# Replacements in a nanobody against a Pseudomonas exonuclease

Target, a Pseudomonas exonuclease or one domain of it: MVQNLIDKTGADEALLVFSDKVNWRKAVLPTYKHNRSKTVQPLLRSHLTAWAQETFPSISKPTLEGDDVCGILLTRARKFGEEIVVASIDKDFKTVPGHHYNFNTDTFFEVTEEEADYWHLYQTLMGDTTDGYSGCPGVGPVAAKRLLDKSPTWGTVVAAFDKAGLCEEEALVQARVARILRASDYDFKNQQVKLWTP

Starting nanobody, numbered sequentially: QVQLQESGGGLVEAGGSLRLSCLGSGLTFRFLFNGWFRQAPGKEREFVASISWFGGGTNYADSVKGRFTISRDNAKNTVYLQMSSLKPEDTAVYYCAGLDTELNEVWGQGTQVTVSS

Modelled complex:
């Protein structure tokens, strides 16, 4: 599988990225991923992980999800003049600028910083009930796109929360947990997350 | 604690050559990316060249392409910047930097390169 991804993307090298067991988002919102059901694949996942780590270099970072490490690397590599492709099936990666490959849909796409910011605000409004963060009550996909297509700003998000009887601080909690980290969201010196601010 | 140390800077005539070295040391020394950056007086620090962990990917700023070559010697834990056809505009403090497998970003102290006309 990893060699097939290398062939499909035309990349010279591959790096495997894994999530840590501890998740920084639970300090921001304790219900984050609380409702995740267990799957049968824990043993199989451990076997596949051990095999992959023996074959290819890998990284994980304490308190970060794999998506966060990918987002940090994707946006930091540009500082080093490096172009990397994040290969992931996670649709939420449209909130991170850079080059992406979804190997489930066989789709290559590039996201600009402006597009990534738009989708970050969209995800803040929509939330993800399965992941334990609800977004803005009463705002569905059509309404979220309508609001943001008109004015893709934090003020638009706050106004939507206000209309739902929620304050900016509650909107900020949603925005923070919805944020896949970029290099700008990480303090490399102190090795810690910098919570997003509008 | 991982550290980077530059050497090889100095004064050189226009058209000349210099080789900068970046020696890595510390408990864990494996970088995903290594790069050279430079800062001229009164200007912001700018990217010069980079080399990937596996040594296969190199990138250069347009202003140095064809004149500068980045390379690495893993046995010596050293990254090199070979500079040729130097111009007065290349005068700057040159910094080595790296991003390691634990997301630590490490910078050297810098080495002065001065190109006289």
């Amino acid at each position: 599988m990893v060699q097939n991804l290398i062939d499909k993307t035309g990349a010279d090298e591959a790096l495997l990225v894994f999530s840590d067991k501890v998740n920084w988002r639970k300090a921001v919102l304790p219900t984050y991923k609380h409702n995740r059901s267990k799957t049968v694949q824990p043993l199989l996942r451990s076997h596949l992980t051990a095999w992959a780590q023996e074959t290819f270099p890998s990284i994980s970072k304490p308190t970060l999800e794999g998506d966060d490490v990918c987002g940090i690397l994707l946006t930091r590599a540009r500082k080093f003049g490096e172009e990397i492709v994040v290969a992931s099936i996670d649709k939420d990666f449209k909130t991170v600028p850079g080059h992406h490959y979804n190997f489930n849909t066989d789709t290559f796409f590039e996201v600009t910083e402006e597009e990534a910011d738009y989708w970050h605000l969209y995800q803040t409004l929509m939330g993800d009930t399965t992941d334990g963060y609800s977004g803005c009550p009463g705002v569905g996909p059509v309404a979220a796109k309508r609001l943001l297509d008109k004015s893709p700003t934090w003020g638009t998000v706050v106004a939507a929360f206000d209309k739902a009887g929620l304050c900016e601080e509650e909107a900020l909690v949603q925005a923070r947990v919805a944020r896949i980290l970029r290099a700008s969201d990480y303090d490399f010196k102190n090795q810690q997350v910098k919570l997003w601010t509008p | 604690q991982v550290q980077l140390q530059e050497s090889g800077g100095g004064l050189v005539e226009a058209g000349g050559s210099l080789r900068l070295s970046c020696l890595g040391s510390g408990l864990t020394f494996r970088f995903l990316f290594n790069g050279w950056f430079r800062q001229a007086p009164g200007k912001e620090r700018e990217f010069v060249a980079s080399i990937s962990w596996f040594g296969g990917g190199t990138n250069y700023a347009d202003s140095v392409k064809g004149r500068f070559t980045i390379s690495r010697d893993n046995a010596k834990n050293t990254v090199y910047l070979q500079m040729s056809s130097l111009k007065p505009e290349d005068t700057a403090v040159y910094y080595c930097a790296g991003l390691d497998t634990e997301l630590n970003e490490v910078w050297g102290q810098g080495t002065q390169v001065t190109v006289s006309s």

Every structure and every effect on binding described here comes from computation, not from experiment.

## Phe54Arg

Problem: In the binder's CDR2 loop, Phe54 rests against target Glu13 and Pro57. What does arginine do here?

Solution: Computed binding holds steady, and the parent stays. Arg54 touches target Glu13 and hydrogen-bonds to it through the backbone, while binder Trp53 takes over Pro57, perhaps an even trade.

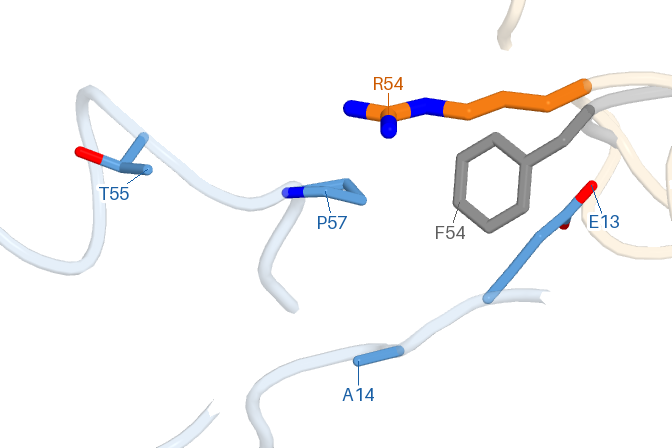
Phe54Arg near target Glu13 and Pro57, with the old side chain gray, the new orange and target residues blue. Dashes in these pictures mark polar contacts in a single prediction; a bond that most other predictions lack is treated as absent in the text.

## Ser52Arg

Problem: Ser52 in CDR2 hydrogen-bonds to target Glu13. How does arginine compare?

Solution: Computed binding goes up, making this mutant the parent. Arg52 forms salt bridges with target Asp12, Glu13 and Glu82. Its reach and positive charge probably suit this acidic cluster.

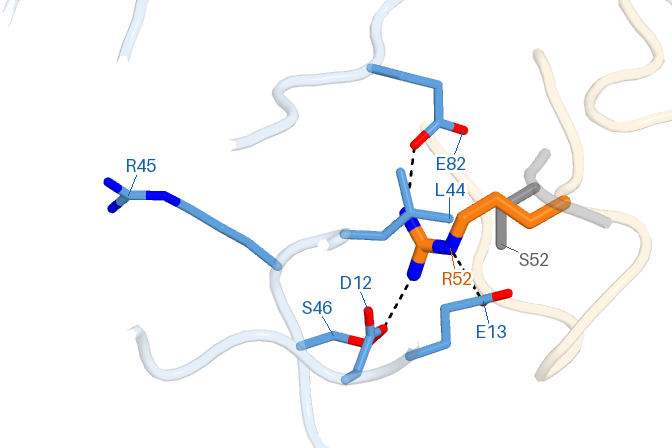
Ser52Arg with target Asp12, Glu13 and Glu82.

## Gly35Phe and Ser50Gly

Problem: Gly35 in CDR1 grazes target Phe80, while Ser50 in CDR2 hydrogen-bonds to that residue's backbone and to target Glu82. What follows from replacing both?

Solution: Computed binding goes down sharply, with no reliable pose. Crowding by phenylalanine or the loss of serine's hydroxyl could be responsible.

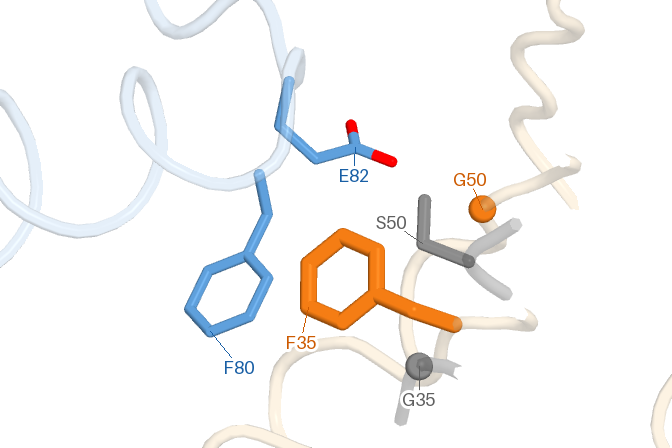
Gly35Phe and Ser50Gly beside target Phe80 and Glu82.

## Leu32Ile

Problem: Leu32 in CDR1 touches target Leu15. Does moving its branch point matter?

Solution: Computed binding goes up, and Ile32 is kept. It retains target Leu15 and also reaches Leu73, suggesting a better fit to this hydrophobic patch, although neighboring contacts shift too.

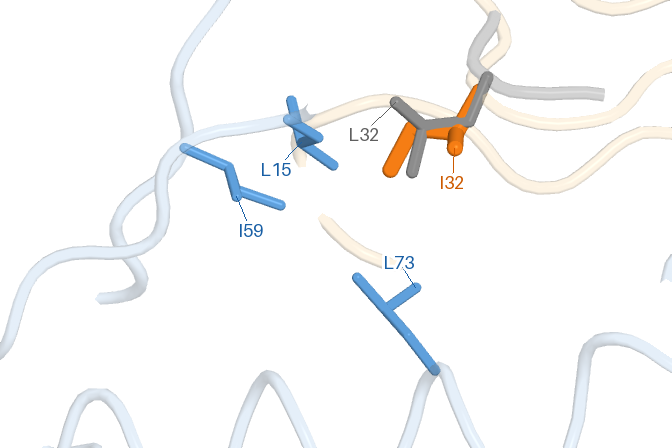
Leu32Ile among target Leu15, Ile59 and Leu73.

## Phe54Arg and Asn104Arg

Problem: Binder Phe54 now touches target Leu15 and Pro57, and Asn104 in CDR3 hydrogen-bonds to target Gln191. What if both become arginine?

Solution: The pair is carried forward, as computed binding goes up. Arg54 touches Pro57, while Arg104 only brushes Gln191. These contacts do not explain the gain. Phe54Arg alone was neutral in a different parent, so neither replacement can claim the credit.

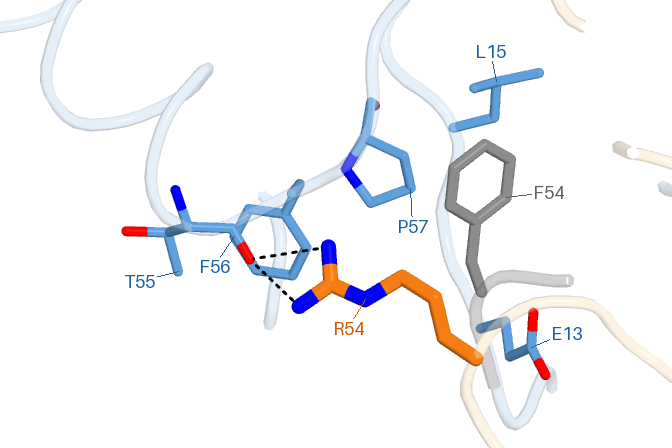
Phe54Arg near target Glu13, Leu15 and Pro57.

## Phe33Arg

Problem: Phe33 in CDR1 nestles among target Ala77, Phe80, Glu82 and Ile84. How does arginine fare there?

Solution: Computed binding goes down steeply, and the mutant cannot be placed with confidence. Despite nearby Glu82, this largely nonpolar site probably prefers a ring to a buried charge.

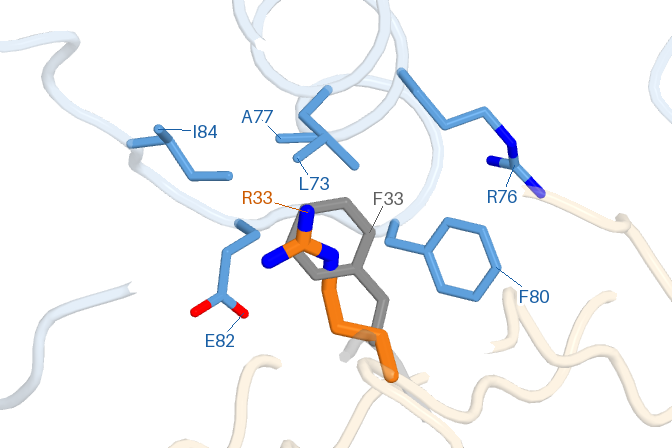
Phe33Arg with target Ala77, Phe80, Glu82 and Ile84.

## Leu103Ile

Problem: Leu103 in CDR3 contacts target Ile59, Lys61, Ile72, Leu73 and Tyr186, and its backbone hydrogen-bonds to Gln191. What does its isomer do?

Solution: With isoleucine, computed binding goes down. Ile103 keeps the backbone bond but trades target Ile72 and Leu73 for Val69 and Phe188. Leucine's shape seems to fit that helical surface better.

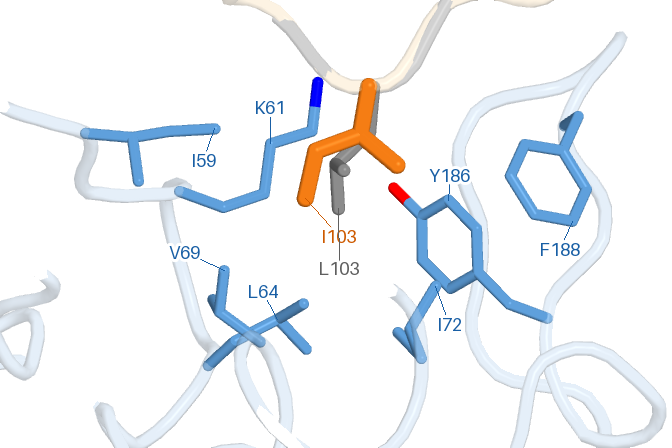
Leu103Ile among target Ile59, Val69, Ile72 and Phe188.

## Trp53Tyr

Problem: Trp53 in CDR2 lies against target Pro57. What happens with a smaller aromatic side chain?

Solution: Computed binding hardly moves, and tryptophan stays. Tyr53 makes no persistent target contact, which suggests that the original contact contributes little.

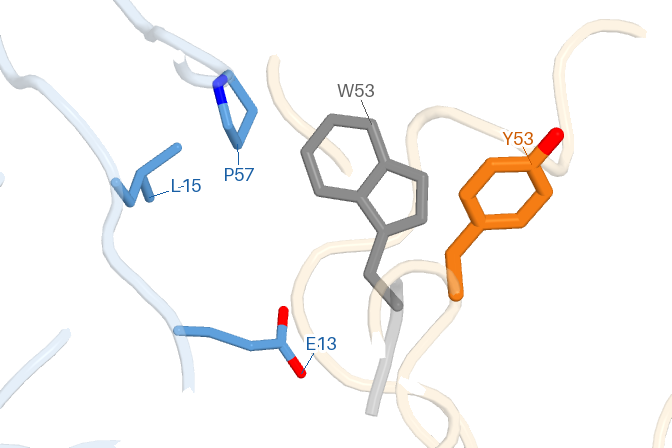
Trp53Tyr near target Glu13, Leu15 and Pro57.

## Leu99Ile

Problem: Leu99 in CDR3 sits against target Arg76, Phe80 and Phe188. How does isoleucine compare?

Solution: The parent is retained, with computed binding essentially unchanged. Ile99 touches the same residues, so either aliphatic shape apparently serves.

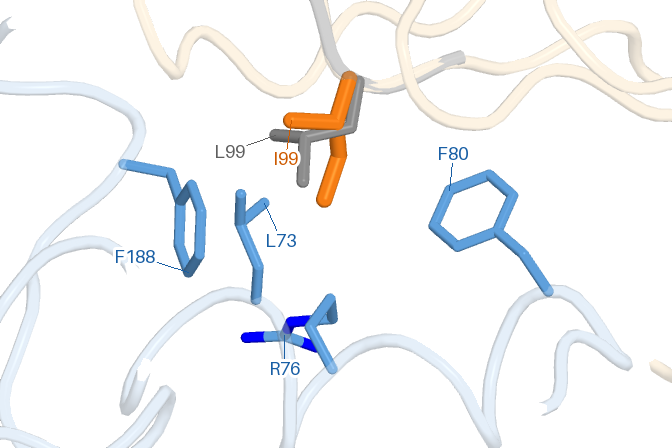
Leu99Ile beside target Arg76, Phe80 and Phe188.

## Trp53Arg

Problem: Binder Trp53 still meets target Pro57. What does a positive charge do in its place?

Solution: Computed binding stays about level, and the replacement is not kept. Arg53 only skims target Glu13 and Pro57, forming no salt bridge. This position again looks peripheral.

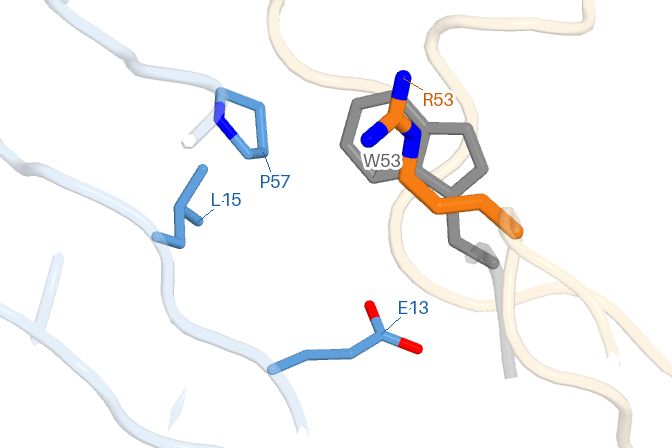
Trp53Arg with target Glu13, Leu15 and Pro57.

## Gly98Glu and Arg104Gly

Problem: In CDR3, Gly98 lightly touches target Phe80, as Arg104 does target Gln191. What comes of changing both?

Solution: Computed binding goes down a long way, and no dependable pose emerges. Glutamate may lack room, or the new glycine may loosen the loop; the pair leaves the cause open.

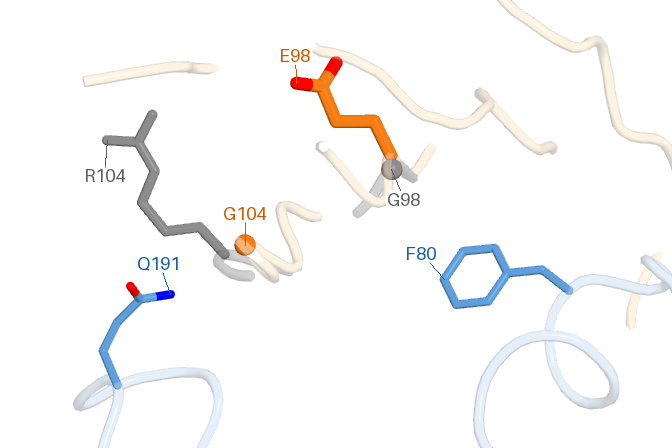
Gly98Glu and Arg104Gly near target Phe80 and Gln191.

## Thr101Tyr

Problem: Thr101 in CDR3 makes only glancing contact with target Ile59. What does a large ring do here?

Solution: Computed binding goes up, giving a new parent. Tyr101 lies against target Leu15 and Pro57, plausibly covering nonpolar surface beyond threonine's reach. Binder Arg52 also regains a salt bridge to target Glu13, while binder Trp53 leaves Pro57.

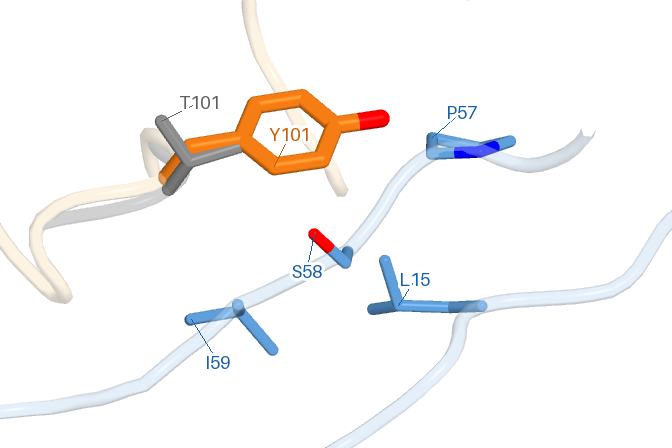
Thr101Tyr beside target Leu15, Pro57 and Ile59.

## Asn59Phe and Leu103Ser

Problem: Asn59 in CDR2 hydrogen-bonds to target Glu82 and the Gly81 backbone. Binder Leu103 contacts target Ile59, Lys61, Ile72 and Leu73. What if the first turns nonpolar and the second polar?

Solution: Computed binding goes down heavily, leaving the pose uncertain. Phenylalanine cannot make asparagine's hydrogen bonds, and serine offers little hydrophobic surface; either could explain it.

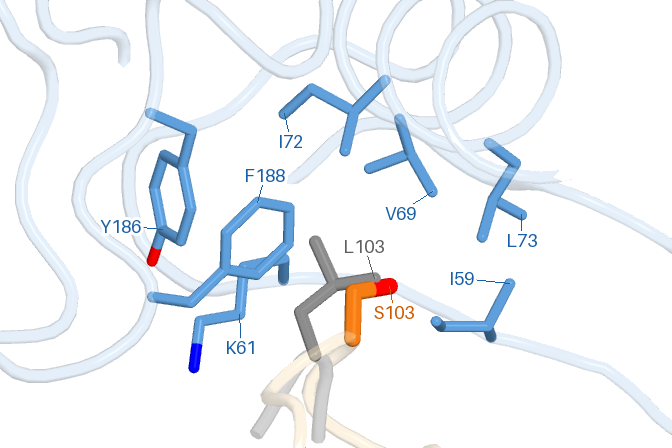
Leu103Ser laid onto the parent's pose, with target Ile59, Lys61, Ile72 and Leu73.

## Leu99Phe

Problem: Binder Leu99 now touches target Phe80 and Phe188. How does another aromatic ring fare among them?

Solution: Computed binding goes down. Phe99 adds target Leu73 and Arg76, but binder Ile32 loses target Leu15 and Leu73, and binder Phe33 loses target Ile84. The extra bulk may displace CDR1.

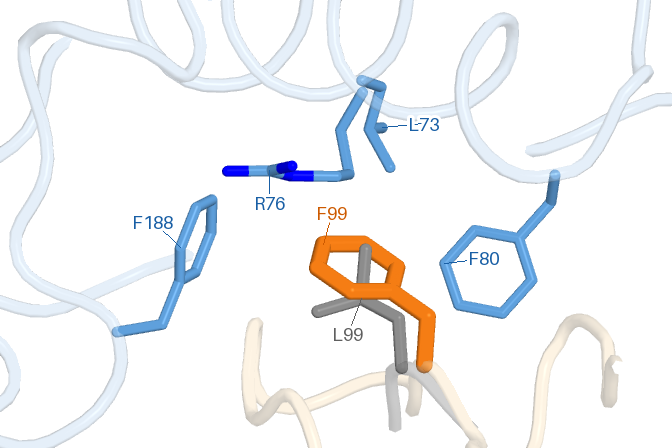
Leu99Phe among target Leu73, Arg76, Phe80 and Phe188.

## Ala97Gly and Leu99His

Problem: In CDR3, Ala97 grazes target Phe80, and Leu99 meets target Phe80 and Phe188. What do glycine and histidine do together?

Solution: They send computed binding far down. Gly97 still grazes Phe80. His99 hydrogen-bonds to target Glu82 but leaves Phe188, and binder Ile32 loses its hydrophobic contacts. A polar ring may suit this site poorly, though the glycine could also contribute.

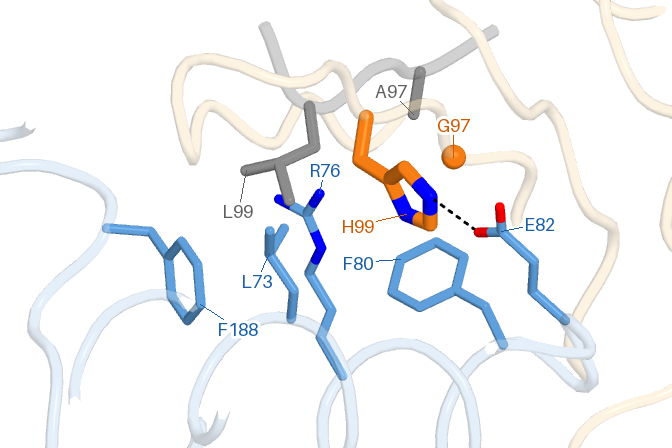
Ala97Gly and Leu99His with target Phe80, Glu82 and Phe188.

## Leu99Ser and Leu103Phe

Problem: Binder Leu99 adjoins target Phe80 and Phe188, while binder Leu103 adjoins target Ile59, Lys61, Ile72 and Leu73. What if the first shrinks and the second grows?

Solution: Computed binding goes down markedly, without a trustworthy pose. A cavity at binder position 99 or crowding at 103 is plausible, but neither is tested alone.

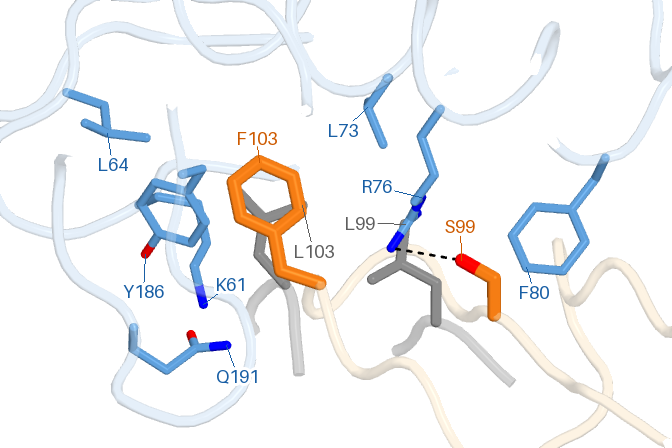
Leu99Ser and Leu103Phe near target Lys61, Leu73 and Phe80.

## Phe33Ser and Gly98Arg

Problem: Binder Phe33 contacts target Ala77, Phe80, Glu82 and Ile84, while binder Gly98 just reaches Phe80. How do serine and arginine compare?

Solution: For this mutant, computed binding goes down greatly. Ser33 hydrogen-bonds to target Glu82 but gives up Ala77 and Ile84, and Arg98 scarcely meets Phe80. Lost packing is a likely contributor, though the two effects cannot be separated.

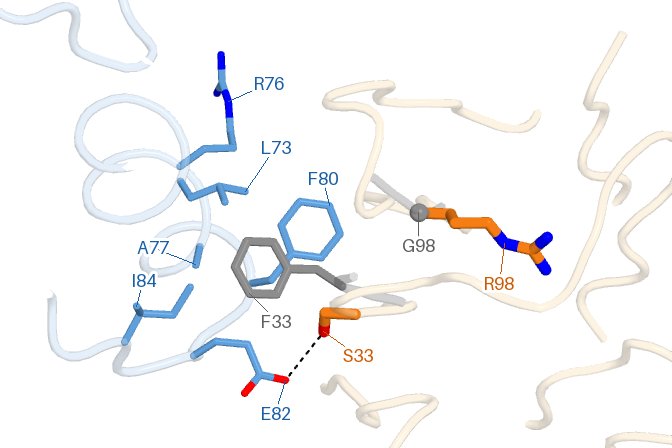
Phe33Ser and Gly98Arg with target Ala77, Phe80, Glu82 and Ile84.

## Glu105Gln

Problem: Glu105 in CDR3 forms salt bridges with target Arg76 and Lys79 and touches Phe80 and Phe188. What does its neutral counterpart do?

Solution: Computed binding goes down sharply. Gln105 hydrogen-bonds to Arg76 and still touches Phe188, but the salt bridges vanish. Since the side chains are similar in size, charge is probably what matters.

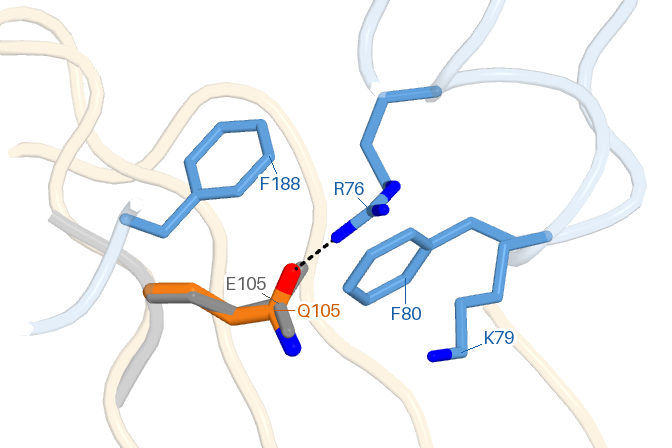
Glu105Gln beside target Arg76, Lys79, Phe80 and Phe188.

## Leu32Ile, Ser52Arg, Phe54Arg, Thr101Tyr and Asn104Arg together

The best design overall carries these five replacements. Its computed binding is far above that of the start, and its interface is predicted with confidence.

Final nanobody: QVQLQESGGGLVEAGGSLRLSCLGSGLTFRFIFNGWFRQAPGKEREFVASIRWRGGGTNYADSVKGRFTISRDNAKNTVYLQMSSLKPEDTAVYYCAGLDYELREVWGQGTQVTVSS

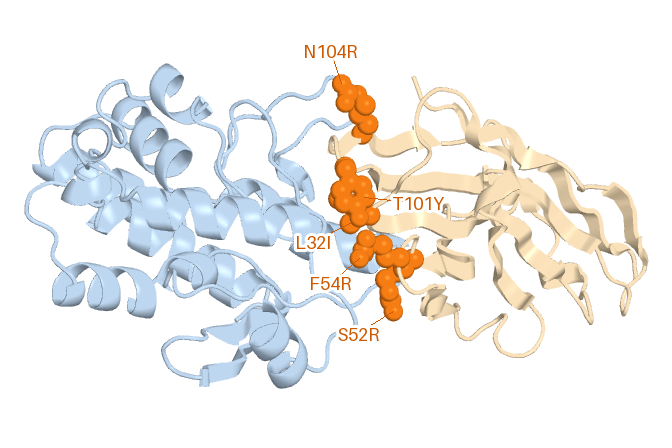
The whole final complex, with the target pale blue, the binder pale orange and the replaced side chains as orange spheres.

The predictions favor a closely fitted hydrophobic center. Binder Phe33 and a leucine or isoleucine at 99 meet target Phe80, as do framework Phe37 and Phe47, which remain untested. Branching matters elsewhere: isoleucine is preferred at binder position 32 and leucine at 103, both touching target Leu73. Tyrosine at binder position 101 extends the coverage over target Leu15 and Pro57.

Around that center, the predictions favor complementary charges: binder Arg52 for target Asp12, Glu13 and Glu82, and binder Glu105 for target Arg76 and Lys79. The binder's hydrogen-bonding Ser50 and Asn59 and its small Gly35 and Gly98 seem worth keeping, though that evidence comes only from paired replacements. Binder position 53 tolerates change.

In the binder, the predictions argue against giving up the ring at 33, adding bulk at 99, reshaping 103 or neutralizing 105.